How does a small protein grip a surface made largely of charged, flexible side chains that are comfortable in water? The site here, on an Fe2OG dioxygenase domain-containing protein from the Bacteroidota/Chlorobiota group, is a lysine-rich helix with neighbouring loop and strand residues. A binder must offer these groups something worth giving up water for.

Target sequence: MQTKTNNLPRHGATSLLLNREEVDLFLDYLVETEPEPARIHQQGEKTEEKSIRDAEIRFIDEKQTRLYKILNKIAISANKYFKYDINGIEKAQIITYKAPSNGYQYHMDIGAEGTPANRKISMSLLLNDDFEGGEICFRYNENEMCKRPETGEAVIFSSFLSHKVKPITKGERFVVVAWFTGPPFR

Starting minibinder, 92 residues: MKKDDFFDDFLSLLEQMEGILSKYNKGKSGKDDAGKAKAIRELNQVFVQLFELYEKLEEKDDKDEDTKELMKLADDMMDAVLDLKYAIRYRQ

A model of the two together, with the target as the first chain:
Amino acid sequence: MQTKTNNLPRHGATSLLLNREEVDLFLDYLVETEPEPARIHQQGEKTEEKSIRDAEIRFIDEKQTRLYKILNKIAISANKYFKYDINGIEKAQIITYKAPSNGYQYHMDIGAEGTPANRKISMSLLLNDDFEGGEICFRYNENEMCKRPETGEAVIFSSFLSHKVKPITKGERFVVVAWFTGPPFR
Amino acid sequence: MKKDDFFDDFLSLLEQMEGILSKYNKGKSGKDDAGKAKAIRELNQVFVQLFELYEKLEEKDDKDEDTKELMKLADDMMDAVLDLKYAIRYRQ
């Protein structure tokens, strides 16, 4: 009985539900690895102080071929909807948000902040449900559409869509993020 | 179920993978960045076709043991493709 007011935009977003075995593989990696702190940049990146989060980041090394098998399957299935020219996957991450977290304000995954112009499709795969807050929201015709995904639900959207994550007010939110890449949009 | 058709598709993909590796292993210049990228792109195409074959088999309402076995073979071959891509990218 999952409600929702939590709709995805009619164009440019979709979702896929992974099975429990697939989710467990990502959870096993999370349990077996140590997170990295937020990146520290040299000159010209002085805004990193503002961007420091309570977030913990785990990069998924490309030798994790079982995890990348799942990500490739998601990319192929999702691109039946998007039909973009996709040729790769940027090194994926597992992000941990610990309450209290202010979430993220509206942004696009491509843009002027040095994000790669080759990102085409963004993915956010939720690994757990024992937290409060953290809905993903999109702007649509001056309206906001917010969704709380199910565990194992990958919300998948065009990387140019403006989106945010509402604050996490209790617990910890574990999410796999990935970008499926190709030639820049024209 | 048309087992012969699906099995022939699988064997064709296996042959494609072997051909990609043969060309990659024989080319001295093929092991530079361009040759690696070419082999990886071709292996990606094999992966896509393996997954599409797997999906067609999974759509069957009544799966006999031969269908389940071919699904496992396609799934295992997807693993092999990813292992080969990793080896090409990071090993000599």
């Amino acid at each position: 009985m999952q409600t929702k007011t939590n709709n995805l935009p009619r164009h440019g977003a979709t979702s896929l539900l992974l099975n429990r075995e697939e989710v467990d593989l990502f959870l096993d990696y999370l349990v077996e690895t140590e997170p990295e702190p937020a990146r520290i940049h040299q000159q010209g990146e002085k805004t990193e102080e503002k961007s420091i989060r309570d977030a913990e980041i785990r990069f998924i090394d490309e030798k994790q071929t079982r995890l990348y098998k799942i990500l490739n399957k998601i990319a192929i299935s999702a691109n039946k909807y998007f039909k973009y020219d996709i040729n790769g996957i940027e090194k994926a991450q597992i992000i941990t948000y610990k309450a209290p977290s202010n979430g993220y304000q509206y942004h696009m995954d491509i843009g002027a902040e040095g994000t790669p112009a080759n990102r085409k499709i963004s993915m956010s795969l939720l690994l757990n449900d024992d937290f409060e807050g953290g809905e993903i929201c999109f702007r649509y015709n001056e309206n906001e559409m917010c969704k709380r995904p199910e565990t194992g639900e990958a919300v998948i959207f065009s990387s140019f869509l403006s989106h945010k994550v509402k604050p996490i007010t209790k617990g910890e939110r574990f999410v796999v993020v990935a970008w499926f890449t190709g030639p820049p949009f024209r | 179920m048309k087992k012969d058709d699906f099995f022939d598709d699988f064997l064709s993909l296996l042959e494609q993978m072997e051909g990609i590796l043969s060309k990659y292993n024989k080319g001295k210049s093929g092991k530079d960045d361009a040759g690696k990228a070419k082999a990886i792109r071709e292996l990606n195409q094999v992966f896509v076709q393996l997954f599409e074959l797997y999906e067609k088999l999974e759509e069957k309402d009544d799966k006999d043991e031969d269908t389940k076995e071919l699904m496992k073979l396609a799934d295992d071959m997807m693993d092999a493709v990813l292992d080969l891509k990793y080896a090409i990218r990071y090993r000599q």

All structures and binding changes here come from a computational model, and none is measured. Each mutant is built on the best design so far, called the template. Mutations are always in the binder, whose second and third helices face the target.

We begin with Glu55 to Asp and Met78 to Leu. Glu55, in helix 2, forms a salt bridge with target Lys80, while Met78, in helix 3, lies against target Lys73. The pair makes predicted binding much weaker, and the template stays. No reliable bound structure emerges. Both replacements have less reach, which may matter, but either could be responsible.

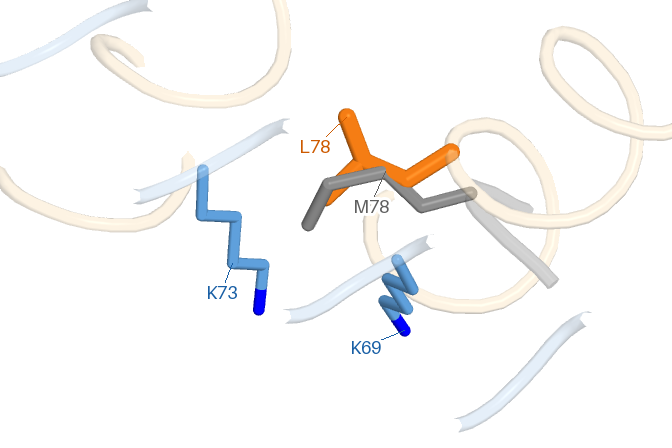
Met78 to Leu beside Lys69 and Lys73, with the old side chain gray, the new one orange and target residues blue, as in all close-ups. Each close-up shows one of several predicted models, with close polar atoms joined by dashes; the text counts only contacts that most of the models share.

Next come Phe51 to Tyr and Leu82 to Ala. Phe51 (helix 2) rests on target Lys73 and Ile76, and Leu82 (helix 3) on target Thr65 and Lys69. This mutant is predicted to bind less tightly than the template and is dropped. Its placement is uncertain, but a hydroxyl near nonpolar atoms or the loss of leucine's bulk could be costly.

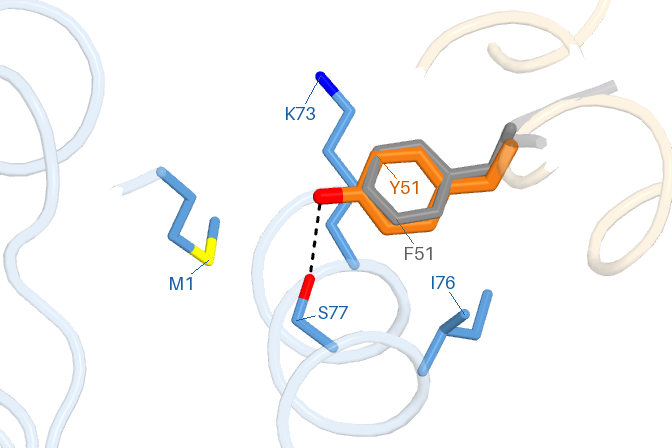
Phe51 to Tyr near target Lys73, Ile76 and Ser77.

Asp75 to Val and Tyr90 to Lys both alter helix 3. Asp75 bridges to target Lys69 and Lys73 and has a backbone hydrogen bond with Lys69; Tyr90 touches and hydrogen-bonds to target Glu62. Per the model, these mutations probably lower affinity sharply, so neither is kept. The complex cannot be placed with confidence. Valine cannot pair with lysine's charge, a plausible cause.

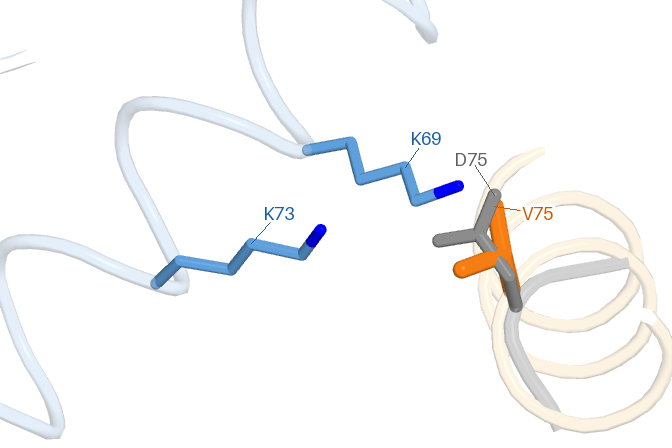
Asp75 to Val, overlaid on the template's pose, with target Lys69 and Lys73.

Met78 to Trp revisits the contact with target Lys73, together with Tyr86 to Asp, which replaces a helix 3 ring lying on target Glu62 and Lys63. Computed binding becomes much weaker, and the template stands. With no dependable pose, we can only suspect that tryptophan crowds the interface or that aspartate repels Glu62.

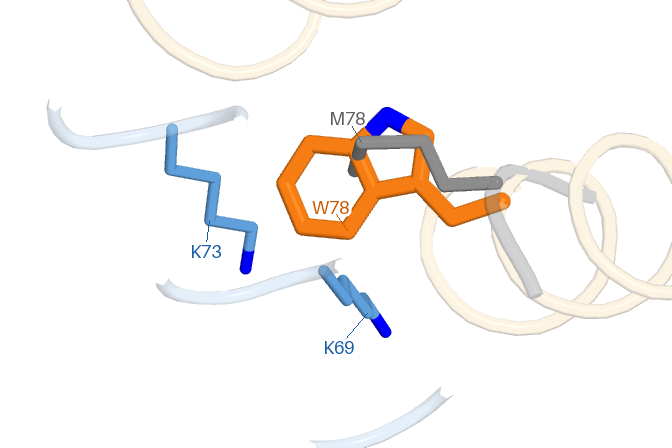
Met78 to Trp, overlaid on the template's pose, with target Lys69 and Lys73.

Phe51 to Tyr now joins Glu55 to Lys, changing the ring on target Lys73 and Ile76 and the partner of target Lys80. The mutant is expected to bind less tightly and is set aside. Again the docking is unsettled. Lysine facing lysine should repel, though the tyrosine may contribute.

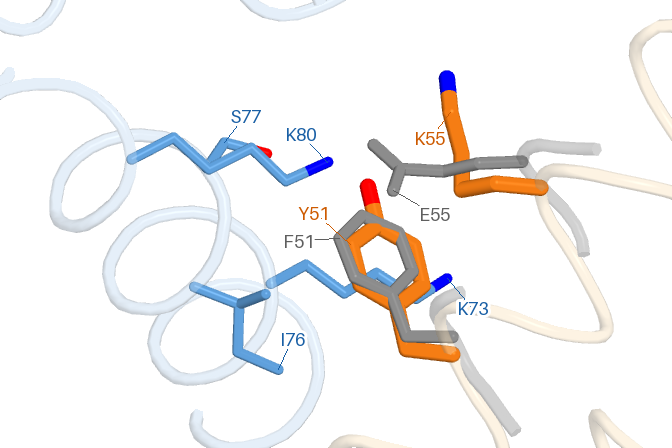
Phe51 to Tyr and Glu55 to Lys near target Lys73, Ile76, Ser77 and Lys80.

Glu55 to Asp with Leu82 to Phe changes the bridge to target Lys80 and the packing on target Thr65 and Lys69. The model suggests a steep fall in affinity, and both are discarded. It finds no trustworthy arrangement. Aspartate may fall short of the lysine, or a rigid ring may fit poorly in leucine's place.

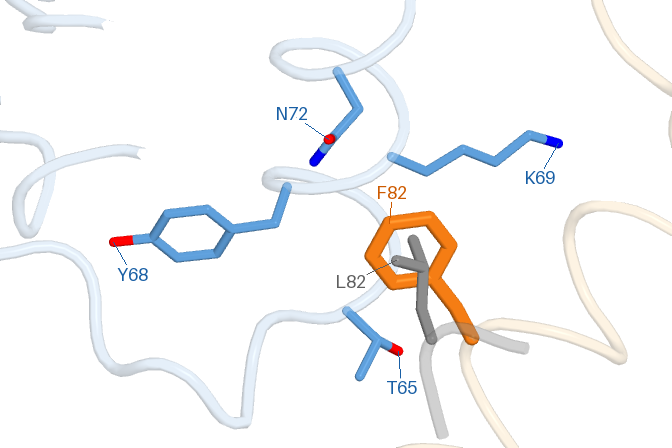
Leu82 to Phe among target Thr65, Tyr68, Lys69 and Asn72.

Phe47 to His is paired with Glu55 to Asp. Phe47, in helix 2, covers target Lys69, Asn72 and Ile76, while Glu55 meets target Lys80. These mutations make predicted binding far weaker and are not retained. No convincing complex forms in the model. Histidine is smaller and more polar than phenylalanine, but the shortened acid could also explain the loss.

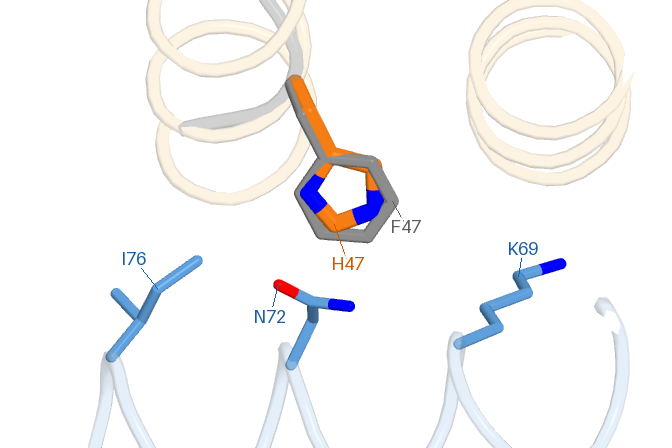
Phe47 to His, overlaid on the template's pose, with target Lys69, Asn72 and Ile76.

Asp75 to Ser and Leu82 to Phe replace the acid between target Lys69 and Lys73 and the leucine against target Thr65 and Lys69. This mutant is modelled as binding far less tightly, leaving the template unchanged. Its pose is unreliable. Serine is polar but, like valine, lacks the charge; the phenylalanine is an equally possible culprit.

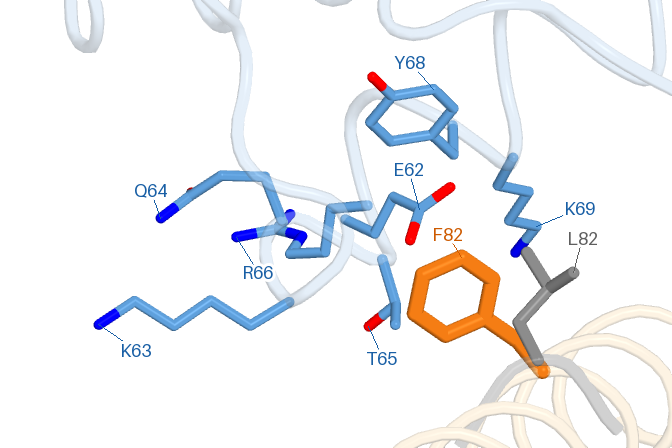
Leu82 to Phe, overlaid on the template's pose, beside the target stretch from Glu62 to Lys69.

Asn44 to Tyr and Val48 to Ile both lie in helix 2. Asn44 only grazes target Asn87, and Val48 sits on target Ile76. Per the model, they probably boost affinity greatly, and this mutant becomes the template. Tyr44 hydrogen-bonds to target Asn72 and lies against Asn72, Ile86, Asn87 and Gly88, while Ile48 keeps the Ile76 contact. Binder Arg41 now touches target Asn87, and binder Gln45 hydrogen-bonds to the backbone of target Ile86. The ring seems to extend the interface onto the neighbouring loop and strand, although isoleucine's extra carbon may help too.

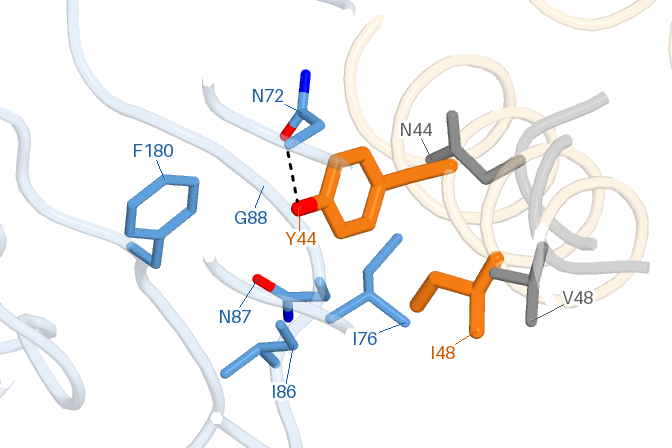
Asn44 to Tyr and Val48 to Ile with target Asn72, Ile76, Ile86, Asn87, Gly88 and Phe180.

Phe47 to Ala and Glu55 to Tyr change the ring over target Lys69, Asn72 and Ile76 and the acid facing target Lys80. They make computed binding much weaker, so the template holds. The bound position is unresolved. Alanine probably leaves a gap, and tyrosine cannot form the salt bridge.

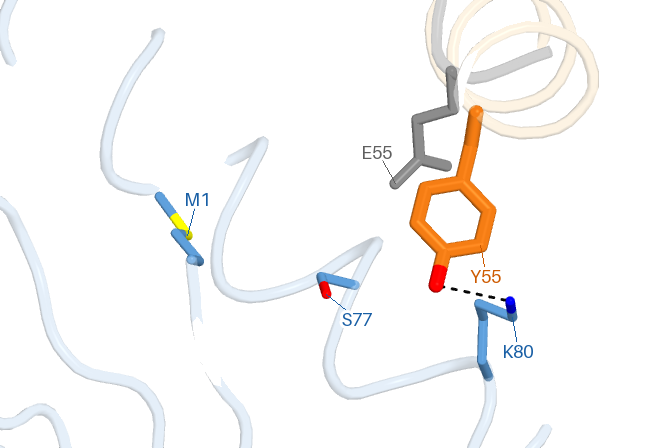
Glu55 to Tyr near target Ser77 and Lys80.

Phe47 to Thr, Tyr86 to Asp and Tyr90 to Ile alter that same helix 2 ring and the tyrosines on target Glu62, of which Tyr86 also touches Lys63. The mutant is predicted to bind far less tightly and is abandoned. It has no credible docked structure. Losing so much aromatic surface is a likely reason, but the effects cannot be separated.

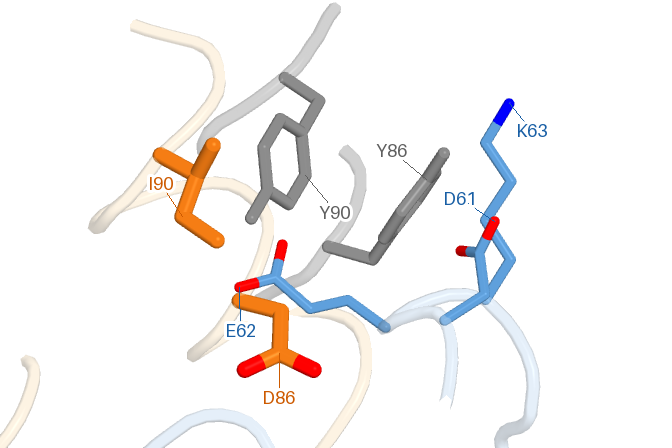
Tyr86 to Asp and Tyr90 to Ile near target Asp61, Glu62 and Lys63.

Now consider Arg41 to Val and Arg89 to Lys. Arg41 (helix 2) leans on target Asn87, whereas Arg89 (helix 3) has no lasting target contact. The model indicates that affinity probably rises, and both mutations enter the template. Val41 keeps the Asn87 contact, and Lys89 lies against target Glu62 and forms a salt bridge with it. That pairing may explain the gain, though arginine carries the same charge and valine may contribute.

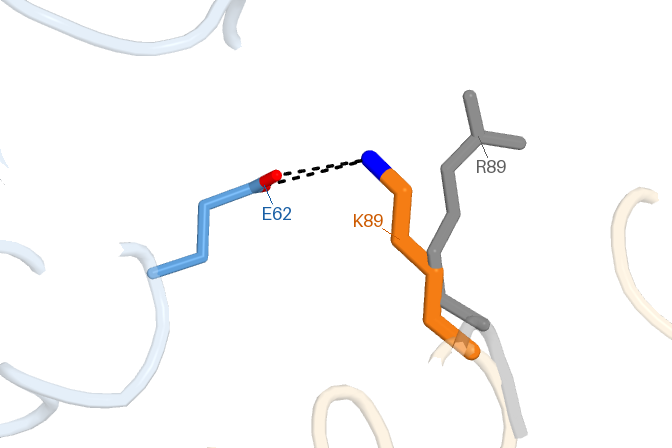
Arg89 to Lys beside target Glu62.

Phe7 to Ile, Tyr54 to Trp and Asp79 to Glu fall in helices 1, 2 and 3 respectively. Only Asp79 steadily touches the target, resting on Lys69 and pairing with its charge. Together they make predicted binding stronger and are carried forward. Ile7 makes no steady contact, Trp54 brushes target Lys73, and Glu79 keeps its Lys69 contacts while reaching target Arg66. Binder Asp75 and Met78 now press on Lys69, although the Asp75 backbone hydrogen bond and one from binder Asp83 to target Thr65 disappear. Closer packing around Lys69 may outweigh those losses.

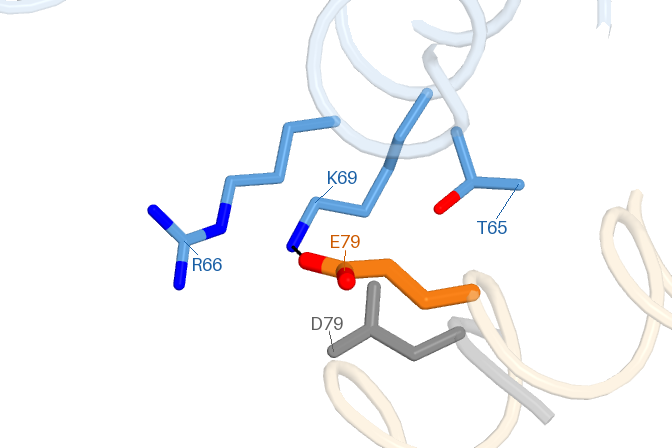
Asp79 to Glu with target Thr65, Arg66 and Lys69.

Phe51 to Val, Glu52 to Tyr and Leu57 to Ala are all in helix 2. Phe51 contacts target Lys73 and Ile76; the others have no regular target partner. This mutant is expected to bind about as tightly as the template, which is retained. Val51 touches Ile76 but loses Lys73, Tyr52 also settles on Ile76, and Ala57 stays out of contact. The new ring may compensate for the old one.

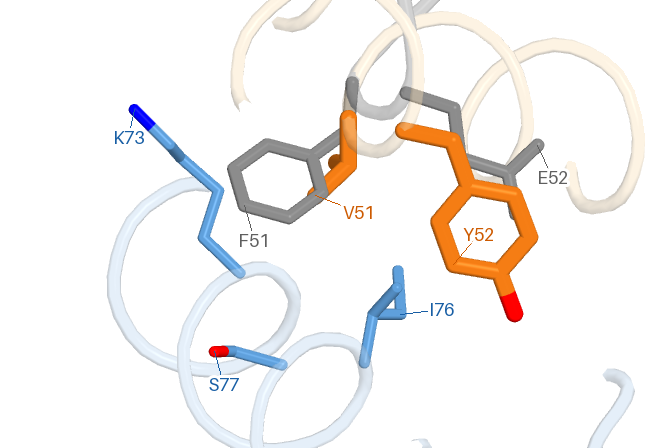
Phe51 to Val and Glu52 to Tyr near target Lys73, Ile76 and Ser77.

Tyr44 to Val and Lys89 to Asn replace the ring spanning target Asn72 and Ile86 to Gly88, and the lysine paired with target Glu62. Per the model, they probably lower affinity severely, and neither is adopted. Both positions lose steady contact. Binder Val41 leaves target Asn87 and binder Glu79 stops packing on target Lys69, though binder Asp83 again meets and hydrogen-bonds to target Thr65. The shorter side chains apparently cannot reach their partners at either end of the interface.

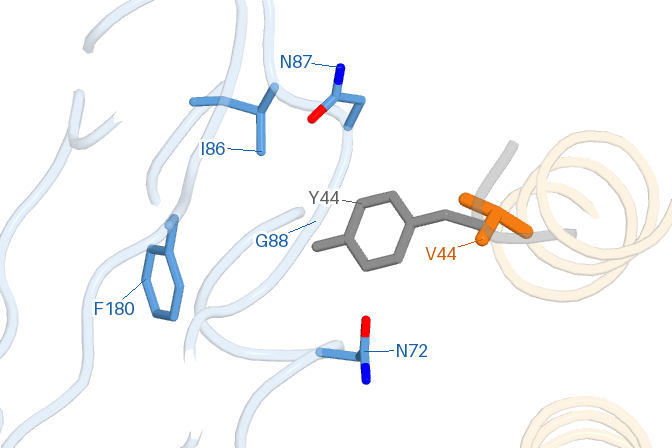
Tyr44 to Val with target Asn72, Ile86, Asn87, Gly88 and Phe180.

The best design therefore carries Ile7, Val41, Tyr44, Ile48, Trp54, Glu79 and Lys89. It is predicted to bind far more strongly than the start, with a confidently modelled interface.

Final sequence: MKKDDFIDDFLSLLEQMEGILSKYNKGKSGKDDAGKAKAIVELYQVFIQLFELWEKLEEKDDKDEDTKELMKLADDMMEAVLDLKYAIKYRQ

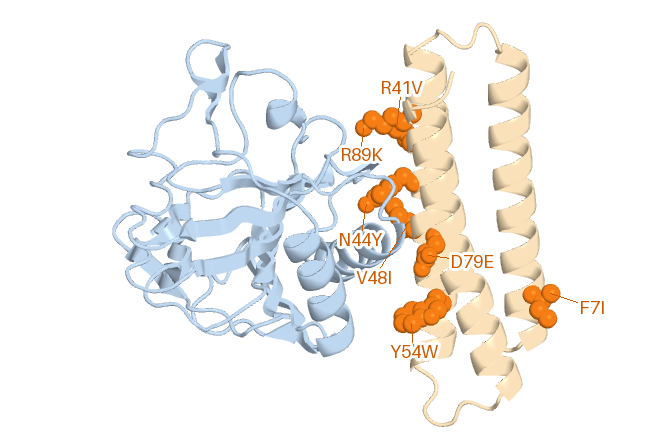
The whole final complex, target pale blue and binder pale orange, with side chains that differ from the start as orange spheres.

What does this target want? Since mutations always came in groups, each preference is an inference. On binder helix 2, the predictions favor a large hydrogen-bonding ring at 44, reaching target Asn72 and Ile86 to Gly88, with nonpolar cover for target Ile76 from Phe47, Ile48 and position 51. They also favor acids facing the target's lysines: Glu55 for Lys80, Asp75 for Lys69 and Lys73, and Glu79 for Lys69. Binder Met78 and Leu82 add nonpolar packing along that lysine-rich helix, while Tyr86, Lys89 and Tyr90 surround target Glu62.

The predictions argue against shortening the acid at 55, removing the charge at 55 or 75, shrinking the rings at 44, 47, 86 or 90, and putting an acid beside target Glu62. Neither smaller nor bulkier residues at 78 and 82 appeared in an improved mutant. Position 51 looks more negotiable: both mutants with tyrosine there fared worse, but valine was tolerated with a new ring next door.